# Shaping a minibinder for a Marinomonas acetyltransferase

A methionine on a surface loop is the landmark of this site on a GCN5 family acetyltransferase from an unclassified Marinomonas. Several side chains of the 64-residue starting binder gather around it. All structures and binding effects here are computed, and none has been tested experimentally.

Target sequence: MKEVKEGKAFLESKRLKLRQWQESDLVAFAKLNSDPKVMKFFPNPLGREQSDKLAERLKANISENAYGLWALELLESNTFIGFVGLNKVEVGTGIPDAPMVEIGWRLDASHWGKGYAPEAAKLALDYAFRELKLDEVYSFTSLLNEPSQRVMQKIGMQNTNQDFDHGMLEEGHRLRRHCLYRISSDDWLLTK

Starting binder: MISKAEFEAGTDAQLDNFINQAMLMGGVEDGPVEGLPPEDRRYALRWQRRFRHLLAVVRAREAA

Backbone model:
């Protein structure tokens, strides 16, 4: 397994780098995970301990798989602003189309509205199709999460119209109904 | 919601993946709820109880 060196870009764009997690990310990550605006479309915000444990798991996933939900850093200021990347979803997680690879993101609210999520997500999709040779990538979110759906559309994903109830959420939960977006390798590579 | 029986039937890798997905969604035993609207707080508290139950299954399996 190729080791990803701390601090170095795994993937890079004009304004952003996607990299391995590091200790200095933890305070900012905990801040965004406790922010009701950021976590509006998730069942529960995280406390500091749980946020740190999540970062530890995401770091390990990148080391083990050579992909994952990378730490997202703004190049101009060397600021951690969230995560963007690829995530394996196995059977039994409450997602009926599993197993699959999803693309996902979560950014600090003060950095919204600048096109950062689409810019970073395009790097991740290109890696998924060119380096990992995946046939397709998915994304899913609550029907209520219109901002994330707009990002999915901006990066070229299409709504499958296969809405589903997320199996981890109880019947009647306001976030239970999810949409599913998809993009194929053929679709991605033909537009590049 | 995934049943206890379905969860217990999973492989170790599938259960670990479930924990990753749950944590991404805020699956925590003691997550902050004080700043949430009342309905969201009720959902968060129920979610915490259910997640605690599922974690107990994982811990029991690892101890075996």
């Amino acid at each position: 397994m190729k080791e990803v060196k701390e601090g170095k870009a795994f993937l890079e764009s004009k304004r952003l780098k996607l990299r391995q997690w590091q200790e200095s990310d933890l305070v900012a990550f905990a801040k965004l995970n406790s922010d009701p605006k950021v976590m509006k479309f998730f069942p529960n915000p995280l406390g500091r301990e749980q946020s740190d444990k999540l970062a530890e798991r995401l770091k390990a996933n990148i080391s083990e798989n050579a992909y994952g939900l990378w730490a997202l850093e703004l190049l101009e200021s060397n600021t951690f602003i969230g995560f963007v990347g690829l995530n394996k979803v196995e059977v039994g997680t409450g997602i009926p189309d599993a197993p699959m690879v999803e693309i996902g993101w979560r950014l600090d609210a003060s950095h919204w509205g600048k096109g950062y999520a689409p810019e970073a997500a395009k790097l991740a999709l290109d890696y998924a199709f060119r380096e990992l040779k995946l046939d397709e990538v998915y994304s899913f979110t609550s029907l209520l999460n219109e901002p994330s759906q707009r990002v999915m559309q901006k990066i070229g994903m299409q709504n499958t119209n296969q809405d589903f109830d997320h199996g981890m959420l109880e019947e009647g939960h306001r976030l239970r109904r999810h949409c599913l977006y998809r993009i194929s390798s053929d679709d991605w590579l033909l537009t590049k | 919601m995934i049943s206890k029986a379905e969860f217990e039937a999973g492989t170790d890798a599938q259960l670990d993946n479930f924990i990753n997905q749950a944590m991404l969604m805020g699956g925590v035993e003691d997550g902050p709820v004080e700043g949430l609207p009342p309905e969201d707080r009720r959902y968060a508290l129920r979610w915490q109880r259910r997640f605690r139950h599922l974690l107990a299954v994982v811990r029991a399996r690892e101890a075996a």

Target residues are always labelled as such; all others are the binder's.

## L24→H and A44→L

L24, in helix 2, nestles against target L54, L69 and F83, while A44, in helix 3, touches target N44. Does this variant retain, exceed or fall short of the starting design's predicted binding?

It is predicted to fall far short, with no reliable placement on the target. Polar histidine may suit the hydrophobic patch poorly, or the larger leucine may crowd target N44.

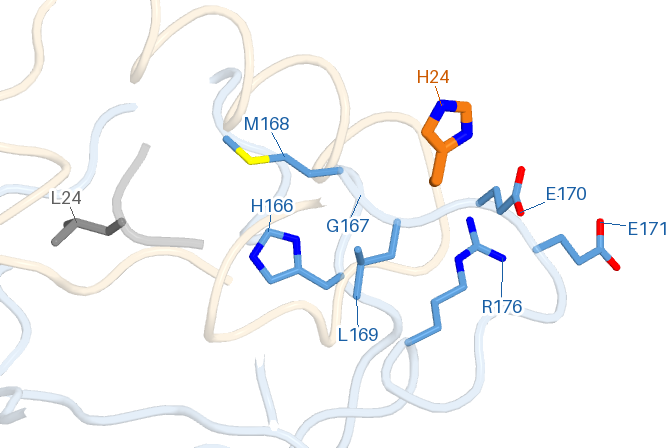
L24→H overlaid on the earlier pose near target H166 to E171, with the old side chain gray, the new orange and the target blue. The close-ups each come from a single predicted structure, whose polar contacts are dashed; the description keeps to bonds found in a majority of the models.

## I19→L and L24→K

In helix 2, I19 rests on target R57 and L24 on the hydrophobic patch. What is the likely effect?

A loss in predicted binding. L19 keeps its contact, but K24 trades the patch for a salt bridge to target E102, and Q21 loses hydrogen bonds. The charge pair probably cannot repay the lost packing.

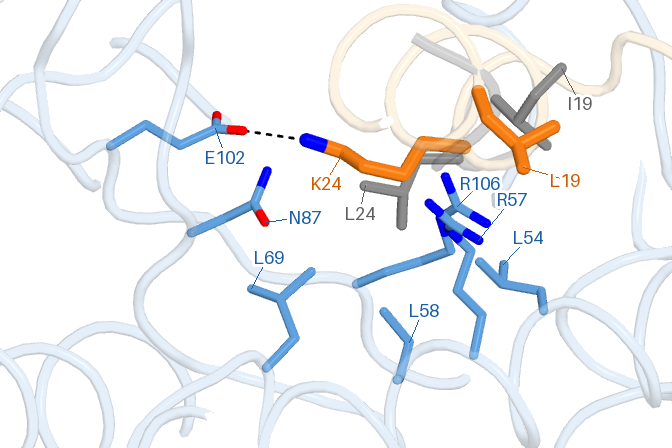
L24→K and I19→L with target L54, R57, L69 and E102.

## M1→F and Y43→E

N-terminal M1 touches target M168 and forms a backbone hydrogen bond with target G167. Y43, in helix 3, lies against target G172 and H173. Keep, cut or indifferent?

Cut; predicted binding worsens. F1 still touches target M168 but drops the hydrogen bond, and E43 exchanges the ring's contacts for a salt bridge to target R174. Either loss could be responsible.

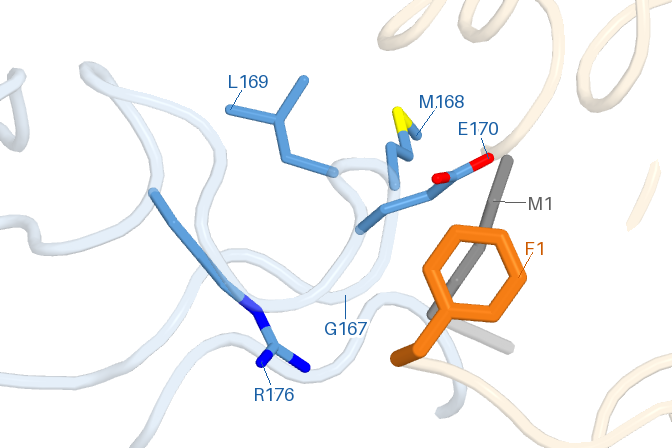
M1→F beside target G167 to E170.

## R46→Y and R50→F

In helix 3, R46 forms a salt bridge with target E170, while R50 has no lasting contact. How would you characterise the effect?

Unfavourable: modelled binding suffers. Neither ring settles on the target, so the charge pair seems to be surrendered for nothing.

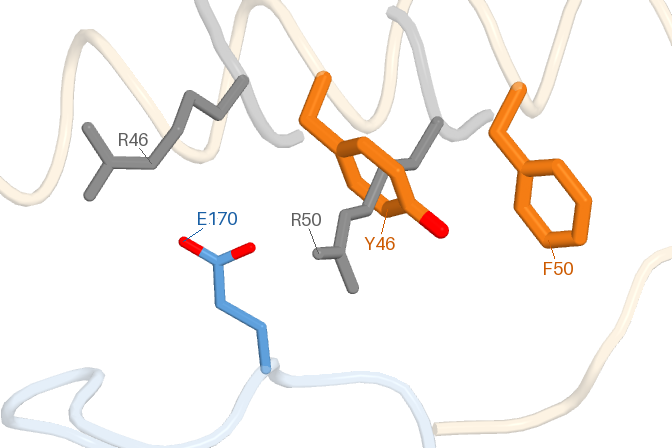
R46→Y and R50→F with target E170.

## N17→S and Y43→H

N17, in helix 2, hydrogen-bonds to the backbone of target K88 and E90. Y43 bonds to the backbone of target G172. Does the variant match, exceed or trail the starting design?

It exceeds it in the prediction, and both substitutions are carried forward. S17 preserves both bonds with less bulk, H43 bonds to target E170 while still touching target H173, and D16 and N20 gain bonds to target N61. Compact polar groups may fit better here, though neither substitution is tested alone.

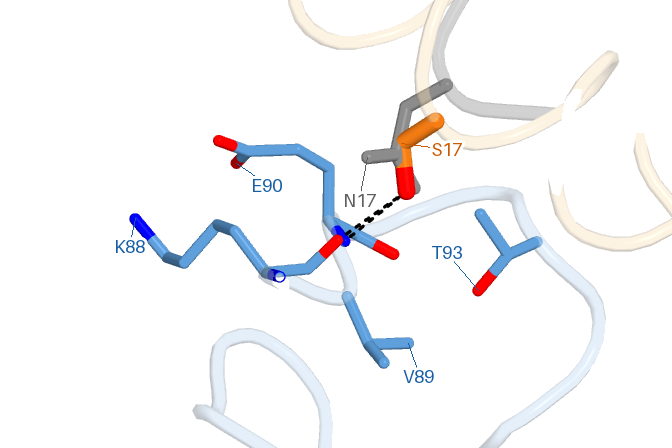
N17→S with target K88, V89, E90 and T93.

## E29→S and R46→K

E29, in the loop after helix 2, hydrogen-bonds to target Q50 and pairs with target K53. R46 pairs with target E170. What is likely to happen?

Computed binding weakens. K46 keeps the salt bridge, but S29 merely touches target L46. Short, neutral serine cannot replace the charge pair, which may explain the decline.

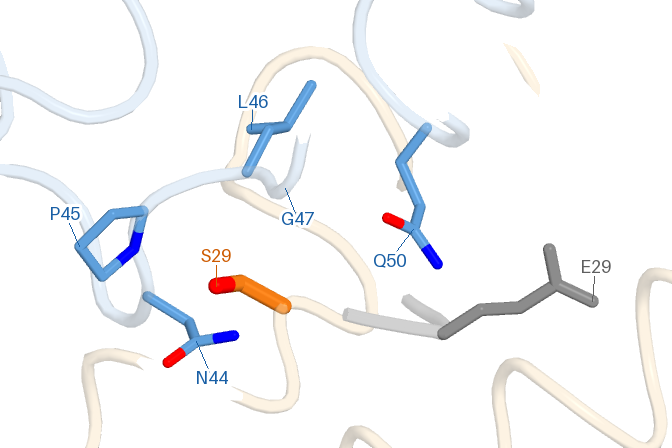
E29→S near target L46 and Q50, with the old binder overlaid on the new pose.

## R50→L and R59→Y

In the best design so far, R50 hydrogen-bonds to the backbone of target M168, and R59, also in helix 3, sits near the like-charged target K53. What is your call?

Cut; binding is expected to worsen. L50 finds no stable partner and Y59 only grazes target K53. The lost hydrogen bond may outweigh any relief from repulsion.

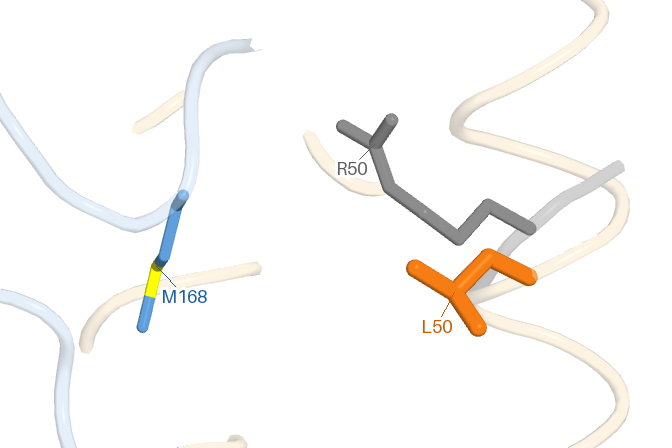
R50→L beside target M168.

## Q14→E and L24→G

In helix 2, Q14 touches target V91 and L24 covers the hydrophobic patch. How is modelled binding affected?

Very unfavourably, by prediction: the binder has no dependable pose. Glycine removes the packing side chain and can loosen a helix, while E14 may be repelled by nearby target E90.

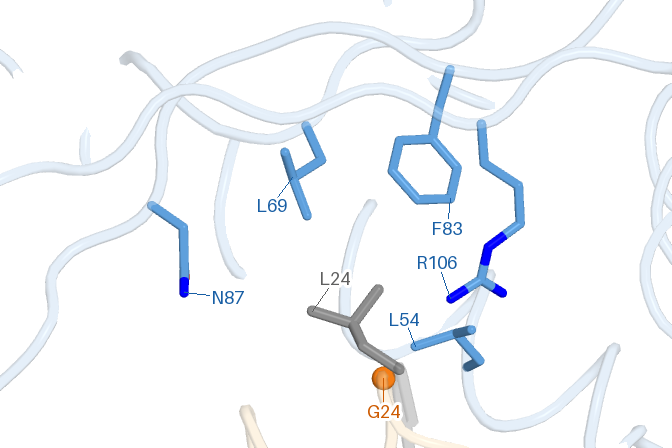
L24→G with target L54, L69 and F83.

## E29→Y and F51→R

E29 engages target Q50 and K53, and F51, in helix 3, leans on target M168. Does this variant hold level with the best design so far, pass it or fall short?

Its computed binding falls far short. Y29 shifts to target N44, and R51 makes no lasting contact. Giving up both a charge pair and hydrophobic packing is a plausible cause.

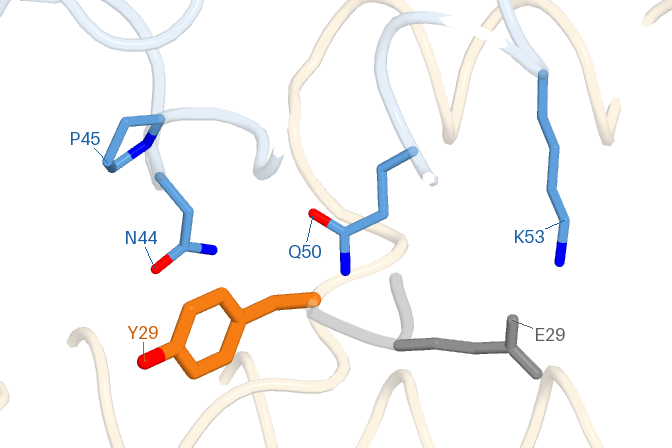
E29→Y with target N44, Q50 and K53.

## L24→I and M25→L

L24 sits on the hydrophobic patch, and its neighbour M25 reaches target P43, H166, M168 and L169. What effect is likely?

A predicted loss. I24 keeps the backbone bond to target R106 but leaves the patch, and L25 no longer reaches target L169. Both remain hydrophobic, suggesting that shape matters too: isoleucine branches closer to the backbone, and leucine is shorter than methionine.

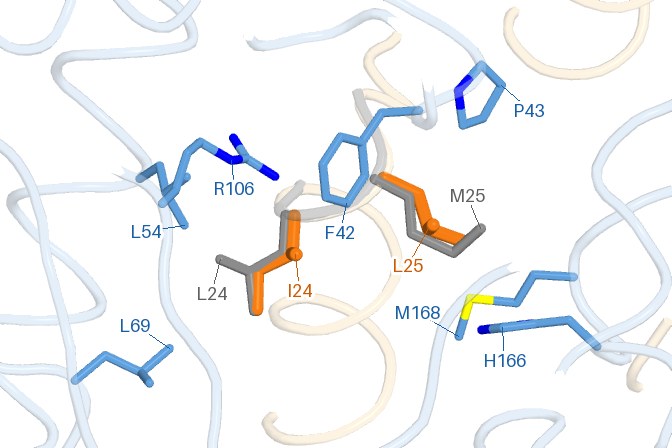
L24→I and M25→L with target P43, L54, L69 and M168.

## S17→Q and V28→T

S17 bonds to the backbone of target K88 and E90, while loop residue V28 just brushes target Q50. Are these worth keeping?

No; modelled binding drops. T28 packs against target Q50, but Q17 touches its partners without bonding to them. Glutamine is probably too long for bonds that asparagine and serine both make.

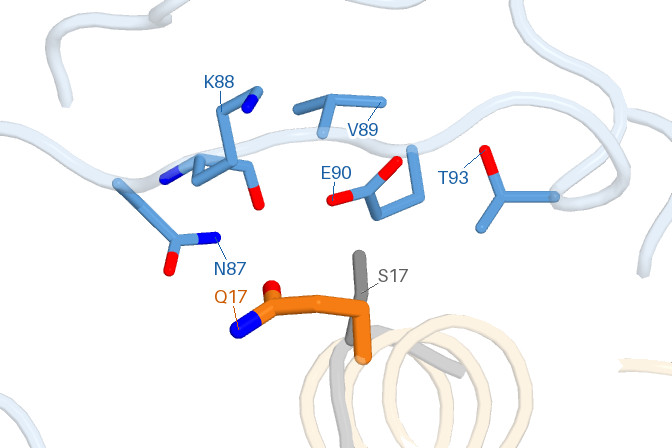
S17→Q with target K88 and E90.

## G10→A and W47→M

G10, in the loop before helix 2, has no persistent contact. W47, in helix 3, lies on target M168 and L169. How would you describe the effect?

Strongly favourable: predicted binding improves greatly, and both substitutions stay. M47 fits against target P43 and L169, M1 gains target L169 and E170, and I2 regains a backbone bond to target G167. Flexible methionine may let the N-terminus settle closer. A10 still has no steady partner but could stiffen its loop, so the credit remains unassigned.

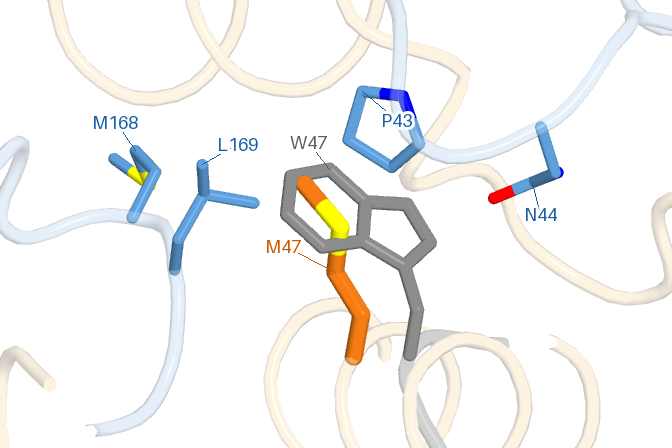
W47→M with target P43, M168 and L169.

## I2→M and A13→Q

I2 touches target T93, G167 and M168, with a backbone bond to that glycine. A13, in helix 2, rests on target E90. Does the variant retain, exceed or fall below the best design so far?

It is expected to fall far below. M2 moves to target G92, M1 loses target L169 and E170, and Q13 scarcely meets target E90. A displaced N-terminus may account for much of this.

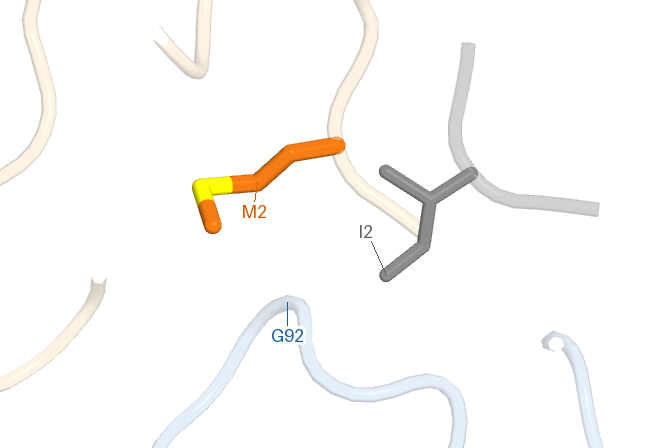
I2→M beside target G92, with the old binder overlaid on the new pose.

## R46→M and M47→F

R46 pairs with target E170, and M47 contacts target P43 and L169. What is the probable result?

Binding is predicted to weaken. M46 touches target E170 without a complementary charge. F47 swaps target P43 for target M168, echoing the preceding tryptophan, so a rigid ring may fit less well.

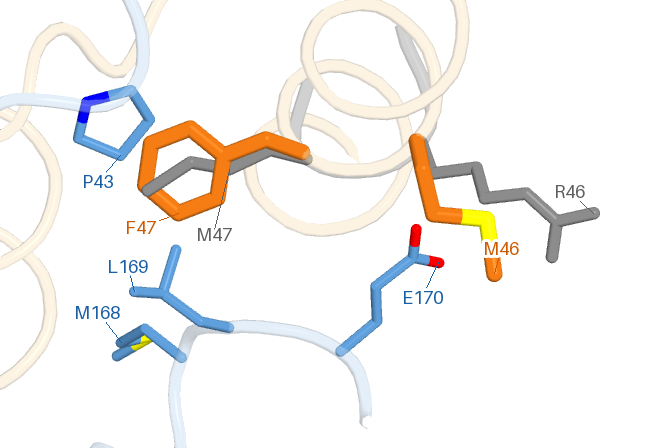
R46→M and M47→F with target P43, M168, L169 and E170.

## F7→W and D40→N

F7, in helix 1, lightly touches target M168. D40, in helix 3, forms a salt bridge with target R174. Keep or cut?

Cut; predicted binding is far worse. W7 has no stable contact, and N40 only skims target N44. Neutral asparagine forfeits the salt bridge, although bulky tryptophan could also disturb the binder's fold.

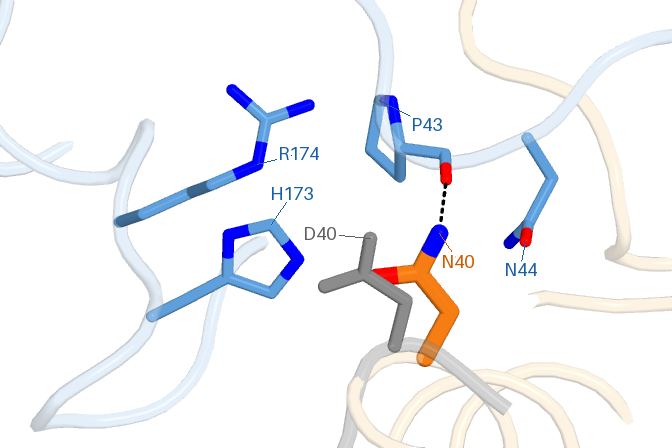
D40→N with target N44, H173 and R174.

## What this target wants

The overall best design carries G10→A, N17→S, Y43→H and W47→M, and is predicted to bind far better than the start, with a confidently modelled interface.

Final binder: MISKAEFEAATDAQLDSFINQAMLMGGVEDGPVEGLPPEDRRHALRMQRRFRHLLAVVRAREAA

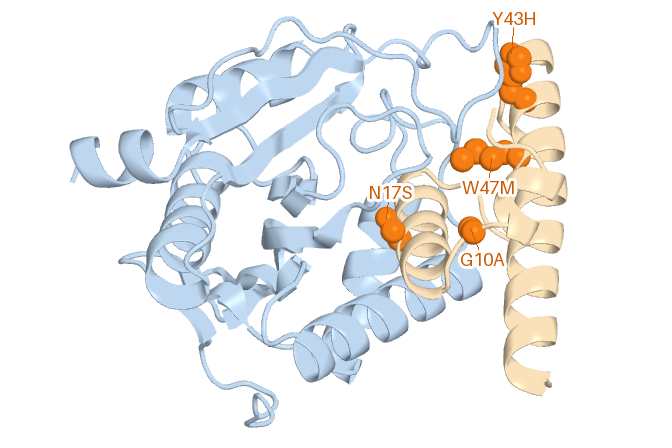
The final complex, with the target pale blue, the binder pale orange and the changed side chains as orange spheres.

Because the substitutions come in pairs, each preference is an inference. The predictions favour a hydrophobic centre: leucine at 24 against target L54, L69 and F83, and flexible methionines at 25 and 47 against target P43 and L169. M1 and I2 hold the loop around target M168.

Around that centre, they favour a short hydrogen-bonding side chain at 17, histidine at 43, glutamate at 29 near target Q50, aspartate at 40 for target R174, and arginine at 46 for target E170. They argue against polar, isoleucine or glycine replacements at 24, glutamine at 17, aromatic rings at 47, and removing the charges at 29, 40, 46 or 50.